Interviewer: The target is the 4-vinyl reductase 4VR from Methanotorris formicicus: MSYIAIKKIKEKGSEITLYEIGYEFGKFLKPKNIRELKTFFRKNNLGILEIESRKPFILKVRECAMCGGLEINEPICYFDAGLLAGALECILNKTVVVDEIKCMGQGYDACYFKIGVVNNNPTISEY

The starting nanobody is: EVQLVESGGGLVQAGGSLRLSCVASGISFSGFARAWYRQPPGNERDWVATIYHGRTYYADSVKGRFTVSRDNAKNTLYLQMNSLEPEDTATYYCWDFRNSIWGQGTLVTVSS

Structure prediction before any mutation:
């Protein structure tokens, strides 16, 4: 992914739009478990999805396609975060928020995503 | 140092309204999930509302009465509470998901 494209996305506040697009895509995938989601990442060259920690719940993506080769000071993988949120909602049957806490574009060895379950009634959500 | 400071609590009669604020400092304000929780006297802390990106989420007990919103320029989270009921009496806490940090709380008392 181009550094210029990512910079323009942030300048227009479009990180929210990328997260939402990823979220709808993850919901569309309807994976049954994390294994299916790992296979999807590998098959589509999105990177290598792994569980980093269960408490706190952190997923990591090695060889992330979205931010590889960038030099930035903050996490920028908004589409991946949204994709994980939408997919995990299908797996967990719970509303999920996903926040990227470390990014390969910052110089880390992978992208790290913190997973949180929103304590709500999904039928009342105001999407 | 990351801090969250709630304000706007007070005494209000049933049917009334209050607006709570939570000002964050020491963190950038875009893209983070922020939430309101409340702790009724003698009870556990309960989830109230969350805002994350363009989405808002509400507990069943407050839906239609409470509105969570956010002003990123001011790094401030709001909770507009309408049609307050005595069971809404609690200390209200702001929560930041990324940093796992609570505010100190602001007391809301709803009298009959």
């Amino acid at each position: 992914m181009s550094y210029i494209a990512i910079k323009k996305i942030k300048e227009k506040g479009s990180e929210i739009t990328l997260y939402e697009i990823g979220y709808e895509f993850g919901k569309f995938l309807k994976p049954k478990n994390i294994r299916e989601l790992k296979t999807f990442f590998r098959k589509n060259n999105l990177g290598i999805l792994e569980i980093e920690s269960r408490k706190p719940f952190i997923l990591k993506v090695r060889e992330c396609a979205m931010c590889g080769g960038l030099e930035i000071n903050e996490p920028i993988c908004y589409f991946d975060a949204g994709l994980l949120a939408g997919a995990l909602e299908c797996i967990l049957n719970k509303t999920v928020v996903v926040d990227e806490i470390k990014c390969m574009g910052q110089g880390y060895d992978a992208c790290y995503f913190k997973i949180g379950v929103v304590n709500n009634n999904p039928t009342i959500s105001e999407y | 140092e990351v801090q969250l400071v709630e304000s706007g609590g007070g005494l209000v009669q049933a049917g009334g309204s209050l607006r709570l604020s939570c000002v964050a400092s020491g963190i950038s304000f875009s893209g983070f999930a922020r939430a309101w929780y409340r702790q009724p006297p003698g009870n556990e802390r309960d989830w109230v509302a969350t805002i994350y990106h363009g989405r808002t989420y509400y507990a069943d007990s407050v839906k239609g009465r409470f509105t969570v919103s956010r002003d990123n320029a001011k790094n401030t989270l709001y909770l507009q509470m309408n049609s307050l009921e005595p069971e809404d009496t609690a200390t209200y806490y702001c929560w930041d998901f990324r940093n796992s940090i609570w505010g100190q709380g602001t007391l809301v008392t709803v009298s009959s």

Where does it sit?

Designer: Across a helix and a strand. CDR2 meets the target's helix at Ile16, Tyr19, Glu20 and Tyr23, while CDR3 lies against its strand residues Val97, Asp99 and Lys114. The structures are models, so every effect on binding is computed rather than measured. Numbering runs sequentially along each chain, and the reference is the best design so far.

Interviewer: Does Tyr57Asn/Phe97Trp raise, lower or preserve binding?

Designer: It lowers predicted binding. In CDR2, Asn57 gives up the tyrosine's packing on the target's Thr95 and Val118, while CDR3's Trp97 only repeats the phenylalanine's contacts. The pose shifts, and the binder's Tyr52 and Ser100 lose hydrogen bonds.

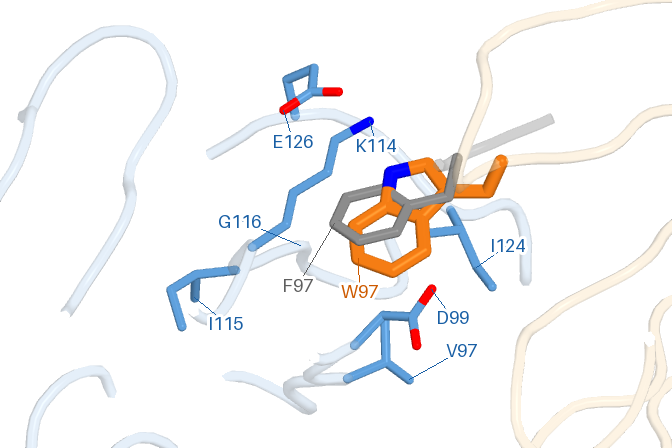
Phe97Trp near the target's Val97, Asp99 and Lys114, with the old side chain gray, the new one orange and target residues blue. The close-ups each come from a single predicted structure, whose polar contacts are dashed; the text follows the consensus of the predictions, so the two can differ.

Interviewer: Should Gly31Ser/His53Tyr go into affinity maturation?

Designer: Yes, it is predicted to boost binding and becomes the reference. In CDR2, Tyr53 keeps the histidine's packing on the target's Ile16 and Tyr19 and adds Glu15 and Tyr78. CDR1's Ser31, like the glycine, makes no steady contact. The larger ring plausibly covers more surface, but the pose shifts, and neither change is isolated.

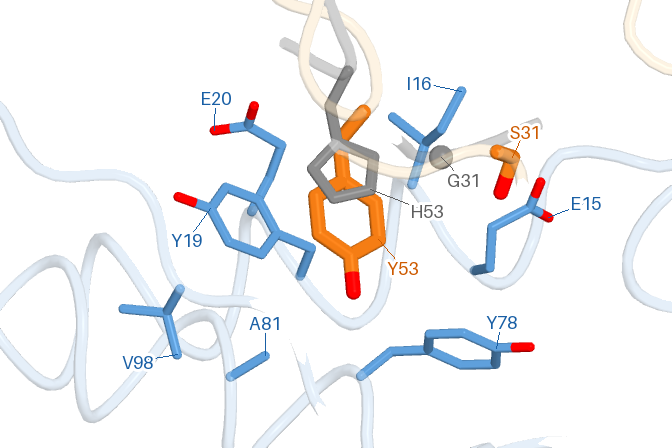
Gly31Ser/His53Tyr with the target's Glu15, Ile16, Tyr19 and Tyr78.

Interviewer: Is Tyr52Asn deleterious?

Designer: No, it is advantageous in the model, and we carry it forward. This CDR2 residue keeps its hydrogen bond to the target's Tyr19 and packing on Val97, but releases Val98. The binder's Phe32 now packs on both valines and Ser31 bonds to the target's Glu15, although Phe97 loses some packing. A smaller side chain may let CDR1 settle closer.

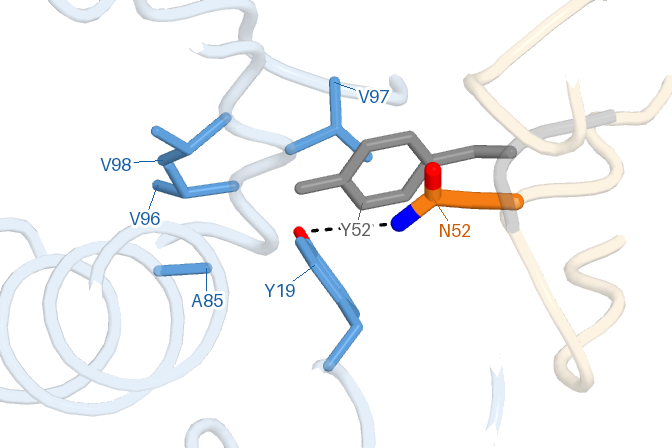
Tyr52Asn beside the target's Tyr19, Val97 and Val98.

Interviewer: Claim: Phe32Leu/Arg55Met binds better than the reference. Agree?

Designer: Disagree; the prediction is about equal, so the reference stays. CDR1's Leu32 leaves the target's Val97 and Val98, keeping only Asp99. CDR2's Met55 packs along the helix but cannot form arginine's salt bridges to the target's Glu20 and Glu24. The binder's Phe97 regains packing, which may compensate.

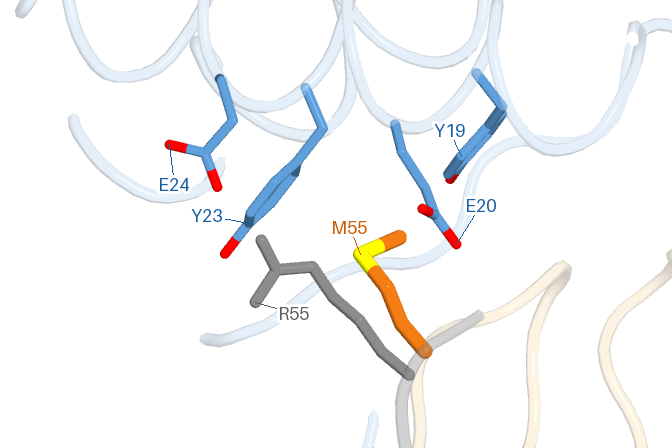
Arg55Met among the target's Tyr19, Glu20, Tyr23 and Glu24.

Interviewer: Is Asn52Leu/Tyr57Arg predicted to be an improvement?

Designer: No, a large step backward. Leu52 packs on the target's Tyr19 and Val97 but cannot hydrogen-bond to Tyr19. Arg57 trades packing on the target's Thr95 and Val118 for a salt bridge with Glu89. The binder's Phe32 also loses its strand contacts, and the new bridge apparently cannot repay all that.

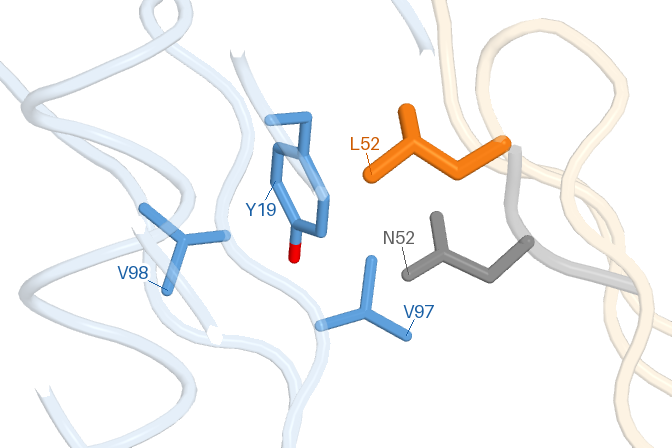
Asn52Leu next to the target's Tyr19, Val97 and Val98.

Interviewer: If the reference acquires Tyr53Asp, which way does binding move?

Designer: Downward, the model suggests. Aspartate hydrogen-bonds to the target's Thr17 and still touches Tyr19, but loses Glu15, Ile16 and Tyr78. The binder's Ser31 also loses its bond. A short acid is probably a poor substitute for a ring near the target's acidic Glu15 and Glu20.

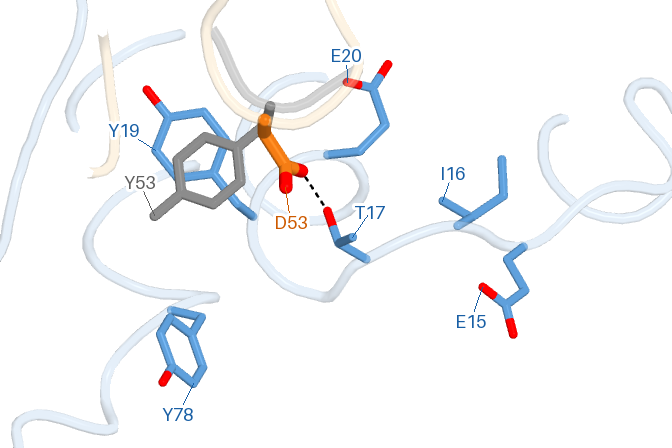
Tyr53Asp with the target's Glu15, Thr17, Tyr19 and Tyr78.

Interviewer: What does Ala33Trp do to binding?

Designer: It lowers it, by prediction. This CDR1 residue keeps packing on the target's Val97 and adds Gly116, but the pose shifts. Despite new contacts elsewhere in CDR1, Ser31 loses its bond and Phe32 leaves the target's valines. The bulky ring likely displaces its neighbors.

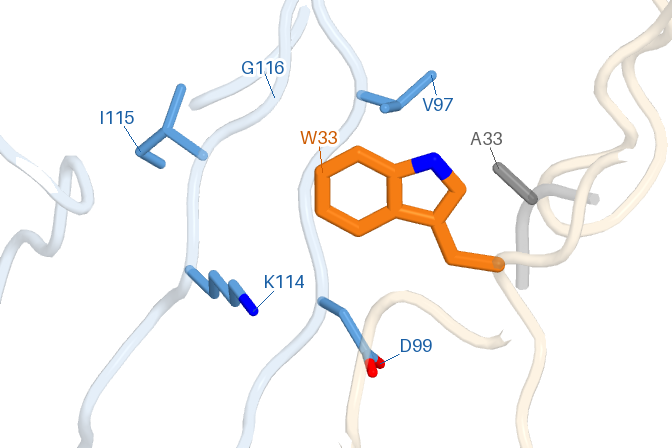
Ala33Trp by the target's Val97 and Gly116.

Interviewer: Does Phe32His/Ser100Phe belong in the maturation round?

Designer: It's optional; modeled binding seems unaffected, and the reference stands. His32 keeps only the target's Asp99, and CDR3's Phe100 merely grazes Lys114, where serine made a hydrogen bond. Packing gained by the binder's Phe97 and Arg98 may offset those losses.

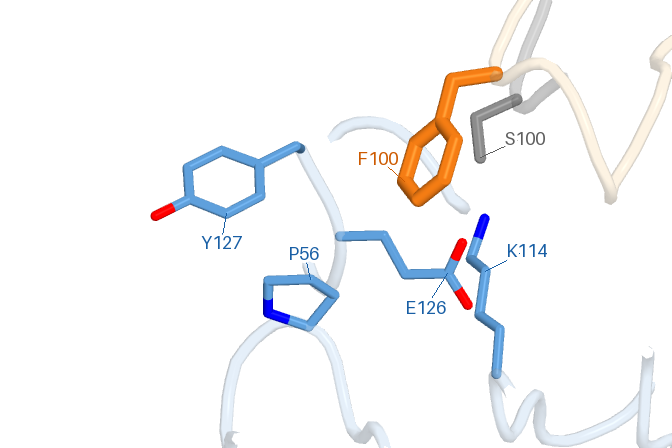
Ser100Phe near the target's Lys114, Glu126 and Tyr127.

Interviewer: Does Tyr57Met/Ser100Arg harm binding?

Designer: No, it is predicted to help, and this is the new reference. Met57 drops the target's Val118 and only brushes Thr95. Arg100 gives up serine's bond to the target's Lys114 and sits near that like charge, but packs on Thr123 and hydrogen-bonds to its backbone. The framework's Tyr37 and Trp47 also rearrange their contacts with this target loop. Arginine's reach may help, though the credit belongs to the pair.

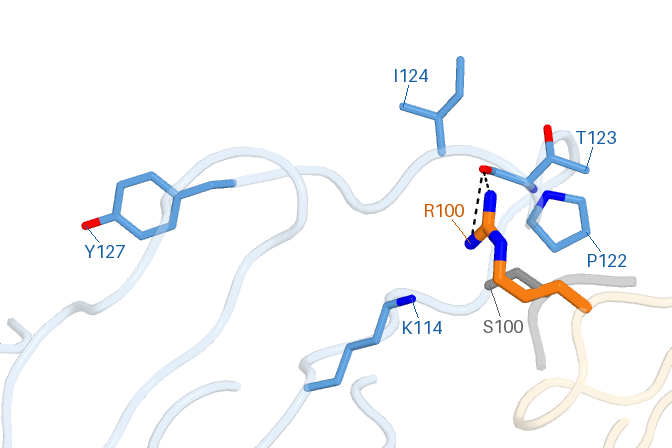
Ser100Arg with the target's Lys114, Pro122 and Thr123.

Interviewer: Suppose I claim Thr50Trp/Asn52Pro is the better binder.

Designer: I disagree; it is predicted to bind far worse, with no reliable pose. In the reference, CDR2's Thr50 just touches the target's Val118, and Asn52 bonds to Tyr19. Tryptophan may crowd the interface, while proline cannot make that bond and could distort the loop.

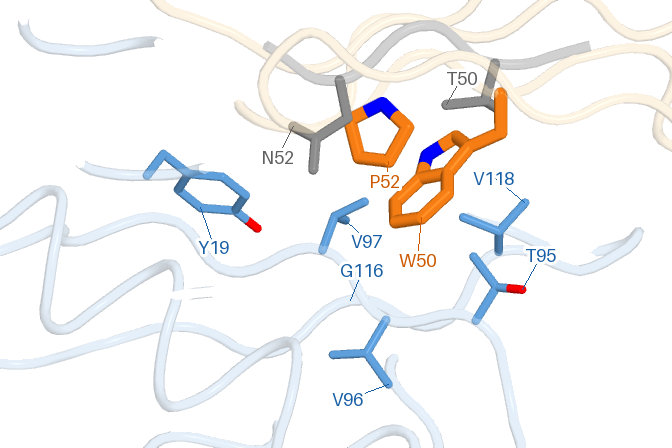
Thr50Trp/Asn52Pro laid onto the earlier design's pose, near the target's Tyr19, Val97 and Val118.

Interviewer: Is Asn99Thr/Arg100Asn expected to improve on the reference?

Designer: No, it is a major setback in the model. CDR3 position 99 has no steady contact either way. Asn100 still packs on the target's Thr123 but loses the backbone hydrogen bond, perhaps for lack of reach. The pose shifts, costing the binder's Ser31 its bond and Phe32 its valine contacts.

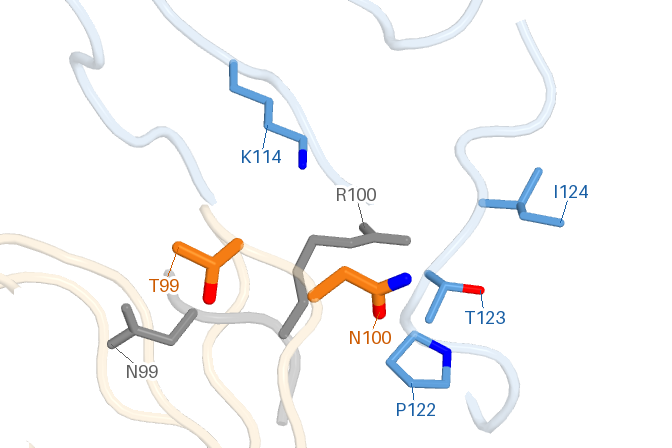
Asn99Thr/Arg100Asn beside the target's Lys114, Thr123 and Ile124.

Interviewer: Where would binding go with Tyr53Ile?

Designer: Sharply downward, by prediction. Isoleucine keeps the target's Glu15, Tyr19 and Tyr78 but loses Ile16. The binder's Ser31 and Gly54 lose hydrogen bonds to the target's Glu15 and Glu20. A branched side chain may seat the loop differently from a flat ring.

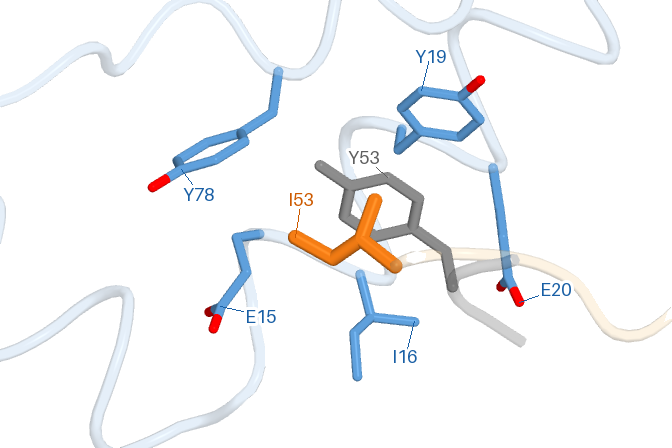
Tyr53Ile among the target's Glu15, Ile16, Tyr19 and Tyr78.

Interviewer: Does Arg55His/Arg100Val raise binding, lower it or leave it alone?

Designer: It lowers computed binding. In this reference, Arg55 hydrogen-bonds to the target's Tyr23 and forms a salt bridge with Glu89. Histidine packs on the helix and bonds to Glu20 instead. Val100 packs on the target's Thr123 and Ile124 without the backbone bond. The pose shifts too, and either change could be responsible.

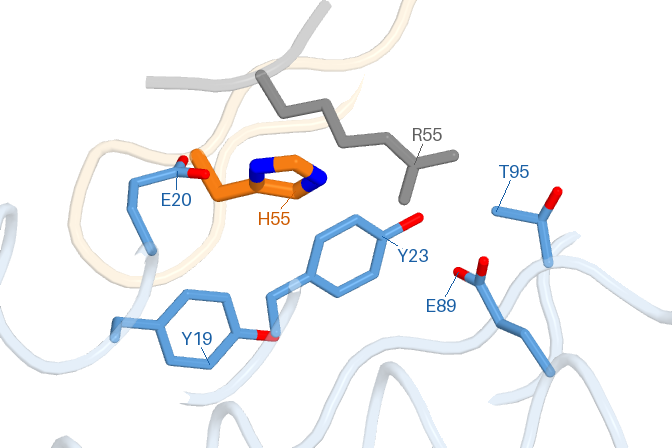
Arg55His with the target's Glu20, Tyr23 and Glu89.

Interviewer: Should Asn52Tyr/Arg98Tyr go forward?

Designer: No, it seems to undermine predicted binding severely, and no dependable pose emerges. The pair removes CDR3's salt bridge from Arg98 to the target's Asp99, and restores bulk where the smaller Asn52 sits against the target's Tyr19 and Val97.

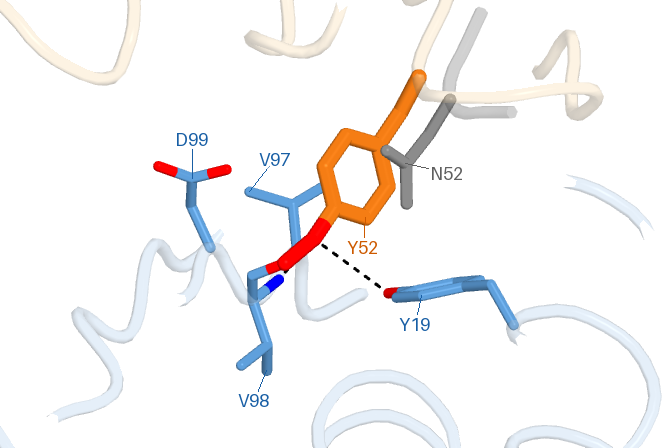
Asn52Tyr near the target's Tyr19, Val97 and Asp99.

Interviewer: Is Asn52Tyr/Arg98Lys deleterious?

Designer: Yes, strongly so in the model, again without a trustworthy pose. Lysine keeps the charge that pairs with the target's Asp99, so suspicion falls on the shared Tyr52. Still, the starting design accommodates that tyrosine, and arginine's particular shape may matter too.

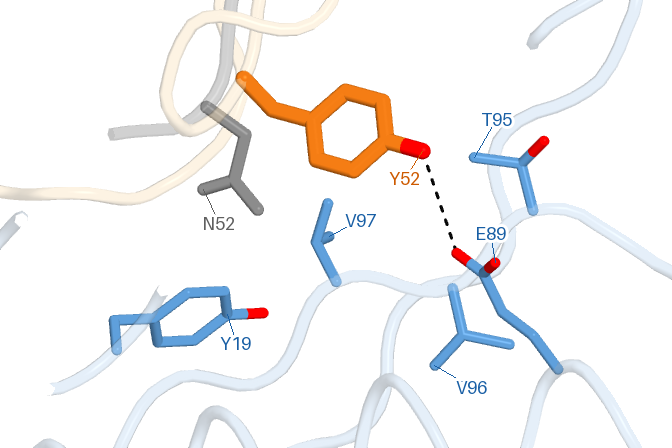
Asn52Tyr by the target's Tyr19, Thr95 and Val97.

Interviewer: Claim: Tyr53Val beats the reference. Agree?

Designer: Disagree; its predicted binding is far worse. Valine keeps the target's Glu15, Ile16 and Tyr19 but loses Tyr78. As with isoleucine, the binder's Ser31 and Gly54 lose their hydrogen bonds, suggesting that hydrophobicity alone is not enough here.

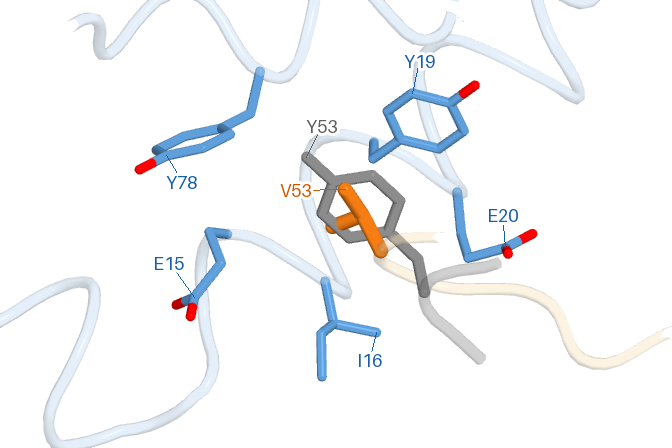
Tyr53Val with the target's Glu15, Ile16, Tyr19 and Tyr78.

Interviewer: Is Tyr53Glu/Arg100Leu a predicted improvement?

Designer: No, a big step backward, and the model finds no convincing pose. Glu53 would replace the ring with a negative charge near the target's Glu15, and Leu100's side chain cannot bond to the backbone of the target's Thr123. Both could contribute.

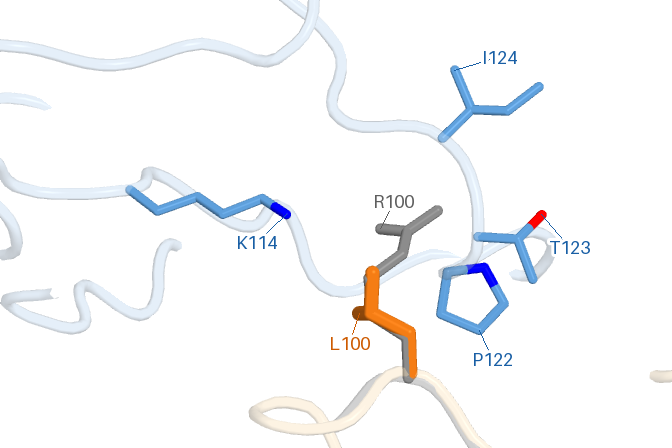
Arg100Leu laid onto the earlier design's pose, near the target's Lys114 and Thr123.

Interviewer: Which direction would binding take with Tyr53Arg?

Designer: Steeply downward, the prediction says, with no credible pose to inspect. A positive charge might seem suited to the target's nearby glutamates, but a flexible arginine probably cannot reproduce the ring's fit against Ile16, Tyr19 and Tyr78.

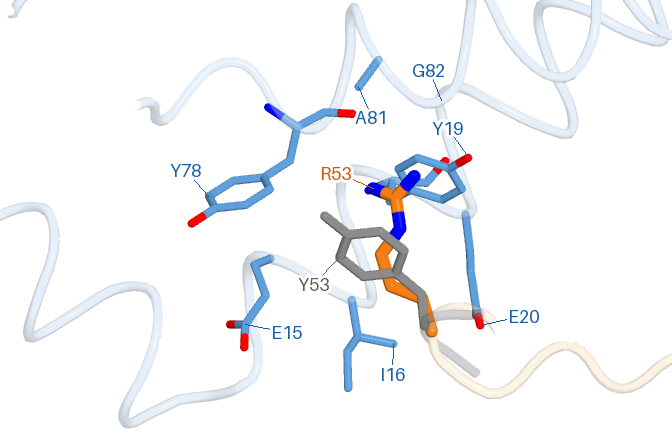
Tyr53Arg near the target's Glu15, Ile16, Tyr19, Glu20 and Tyr78.

Interviewer: Which design comes out best overall?

Designer: The one carrying Gly31Ser/Tyr52Asn/His53Tyr/Tyr57Met/Ser100Arg. It is predicted to bind far better than the start, with a confidently modeled interface.

Its sequence is: EVQLVESGGGLVQAGGSLRLSCVASGISFSSFARAWYRQPPGNERDWVATINYGRTMYADSVKGRFTVSRDNAKNTLYLQMNSLEPEDTATYYCWDFRNRIWGQGTLVTVSS

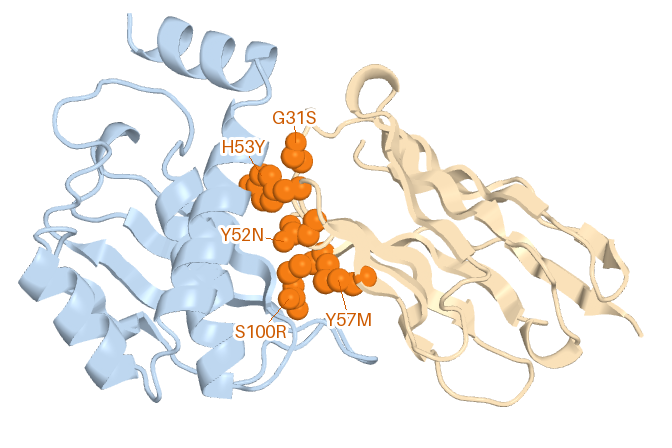
The whole final complex, with the target pale blue, the binder pale orange and side chains that differ from the start as orange spheres.

Interviewer: So what does this target want from a binder?

Designer: The predictions most clearly favor tyrosine at binder position 53, spread across the target's Glu15, Ile16, Tyr19 and Tyr78. Beside it they favor a small, polar Asn52 bonding to the target's Tyr19 and a compact Ala33, with Ser31 reaching the target's Glu15.

On the evidence of paired changes only, they also favor the binder's Arg98 against the target's Asp99, and Arg100 reaching the target's Thr123. The binder's Tyr37, Trp47, Trp95 and Trp102 line that same target loop, though none is varied. Positions 32 and 55 look more tolerant.

Avoid charged or branched aliphatic residues at 53, and bulk at 33 or 52. New contacts alone are a poor guide, because a change that adds them while unseating its neighbors is often predicted to bind worse.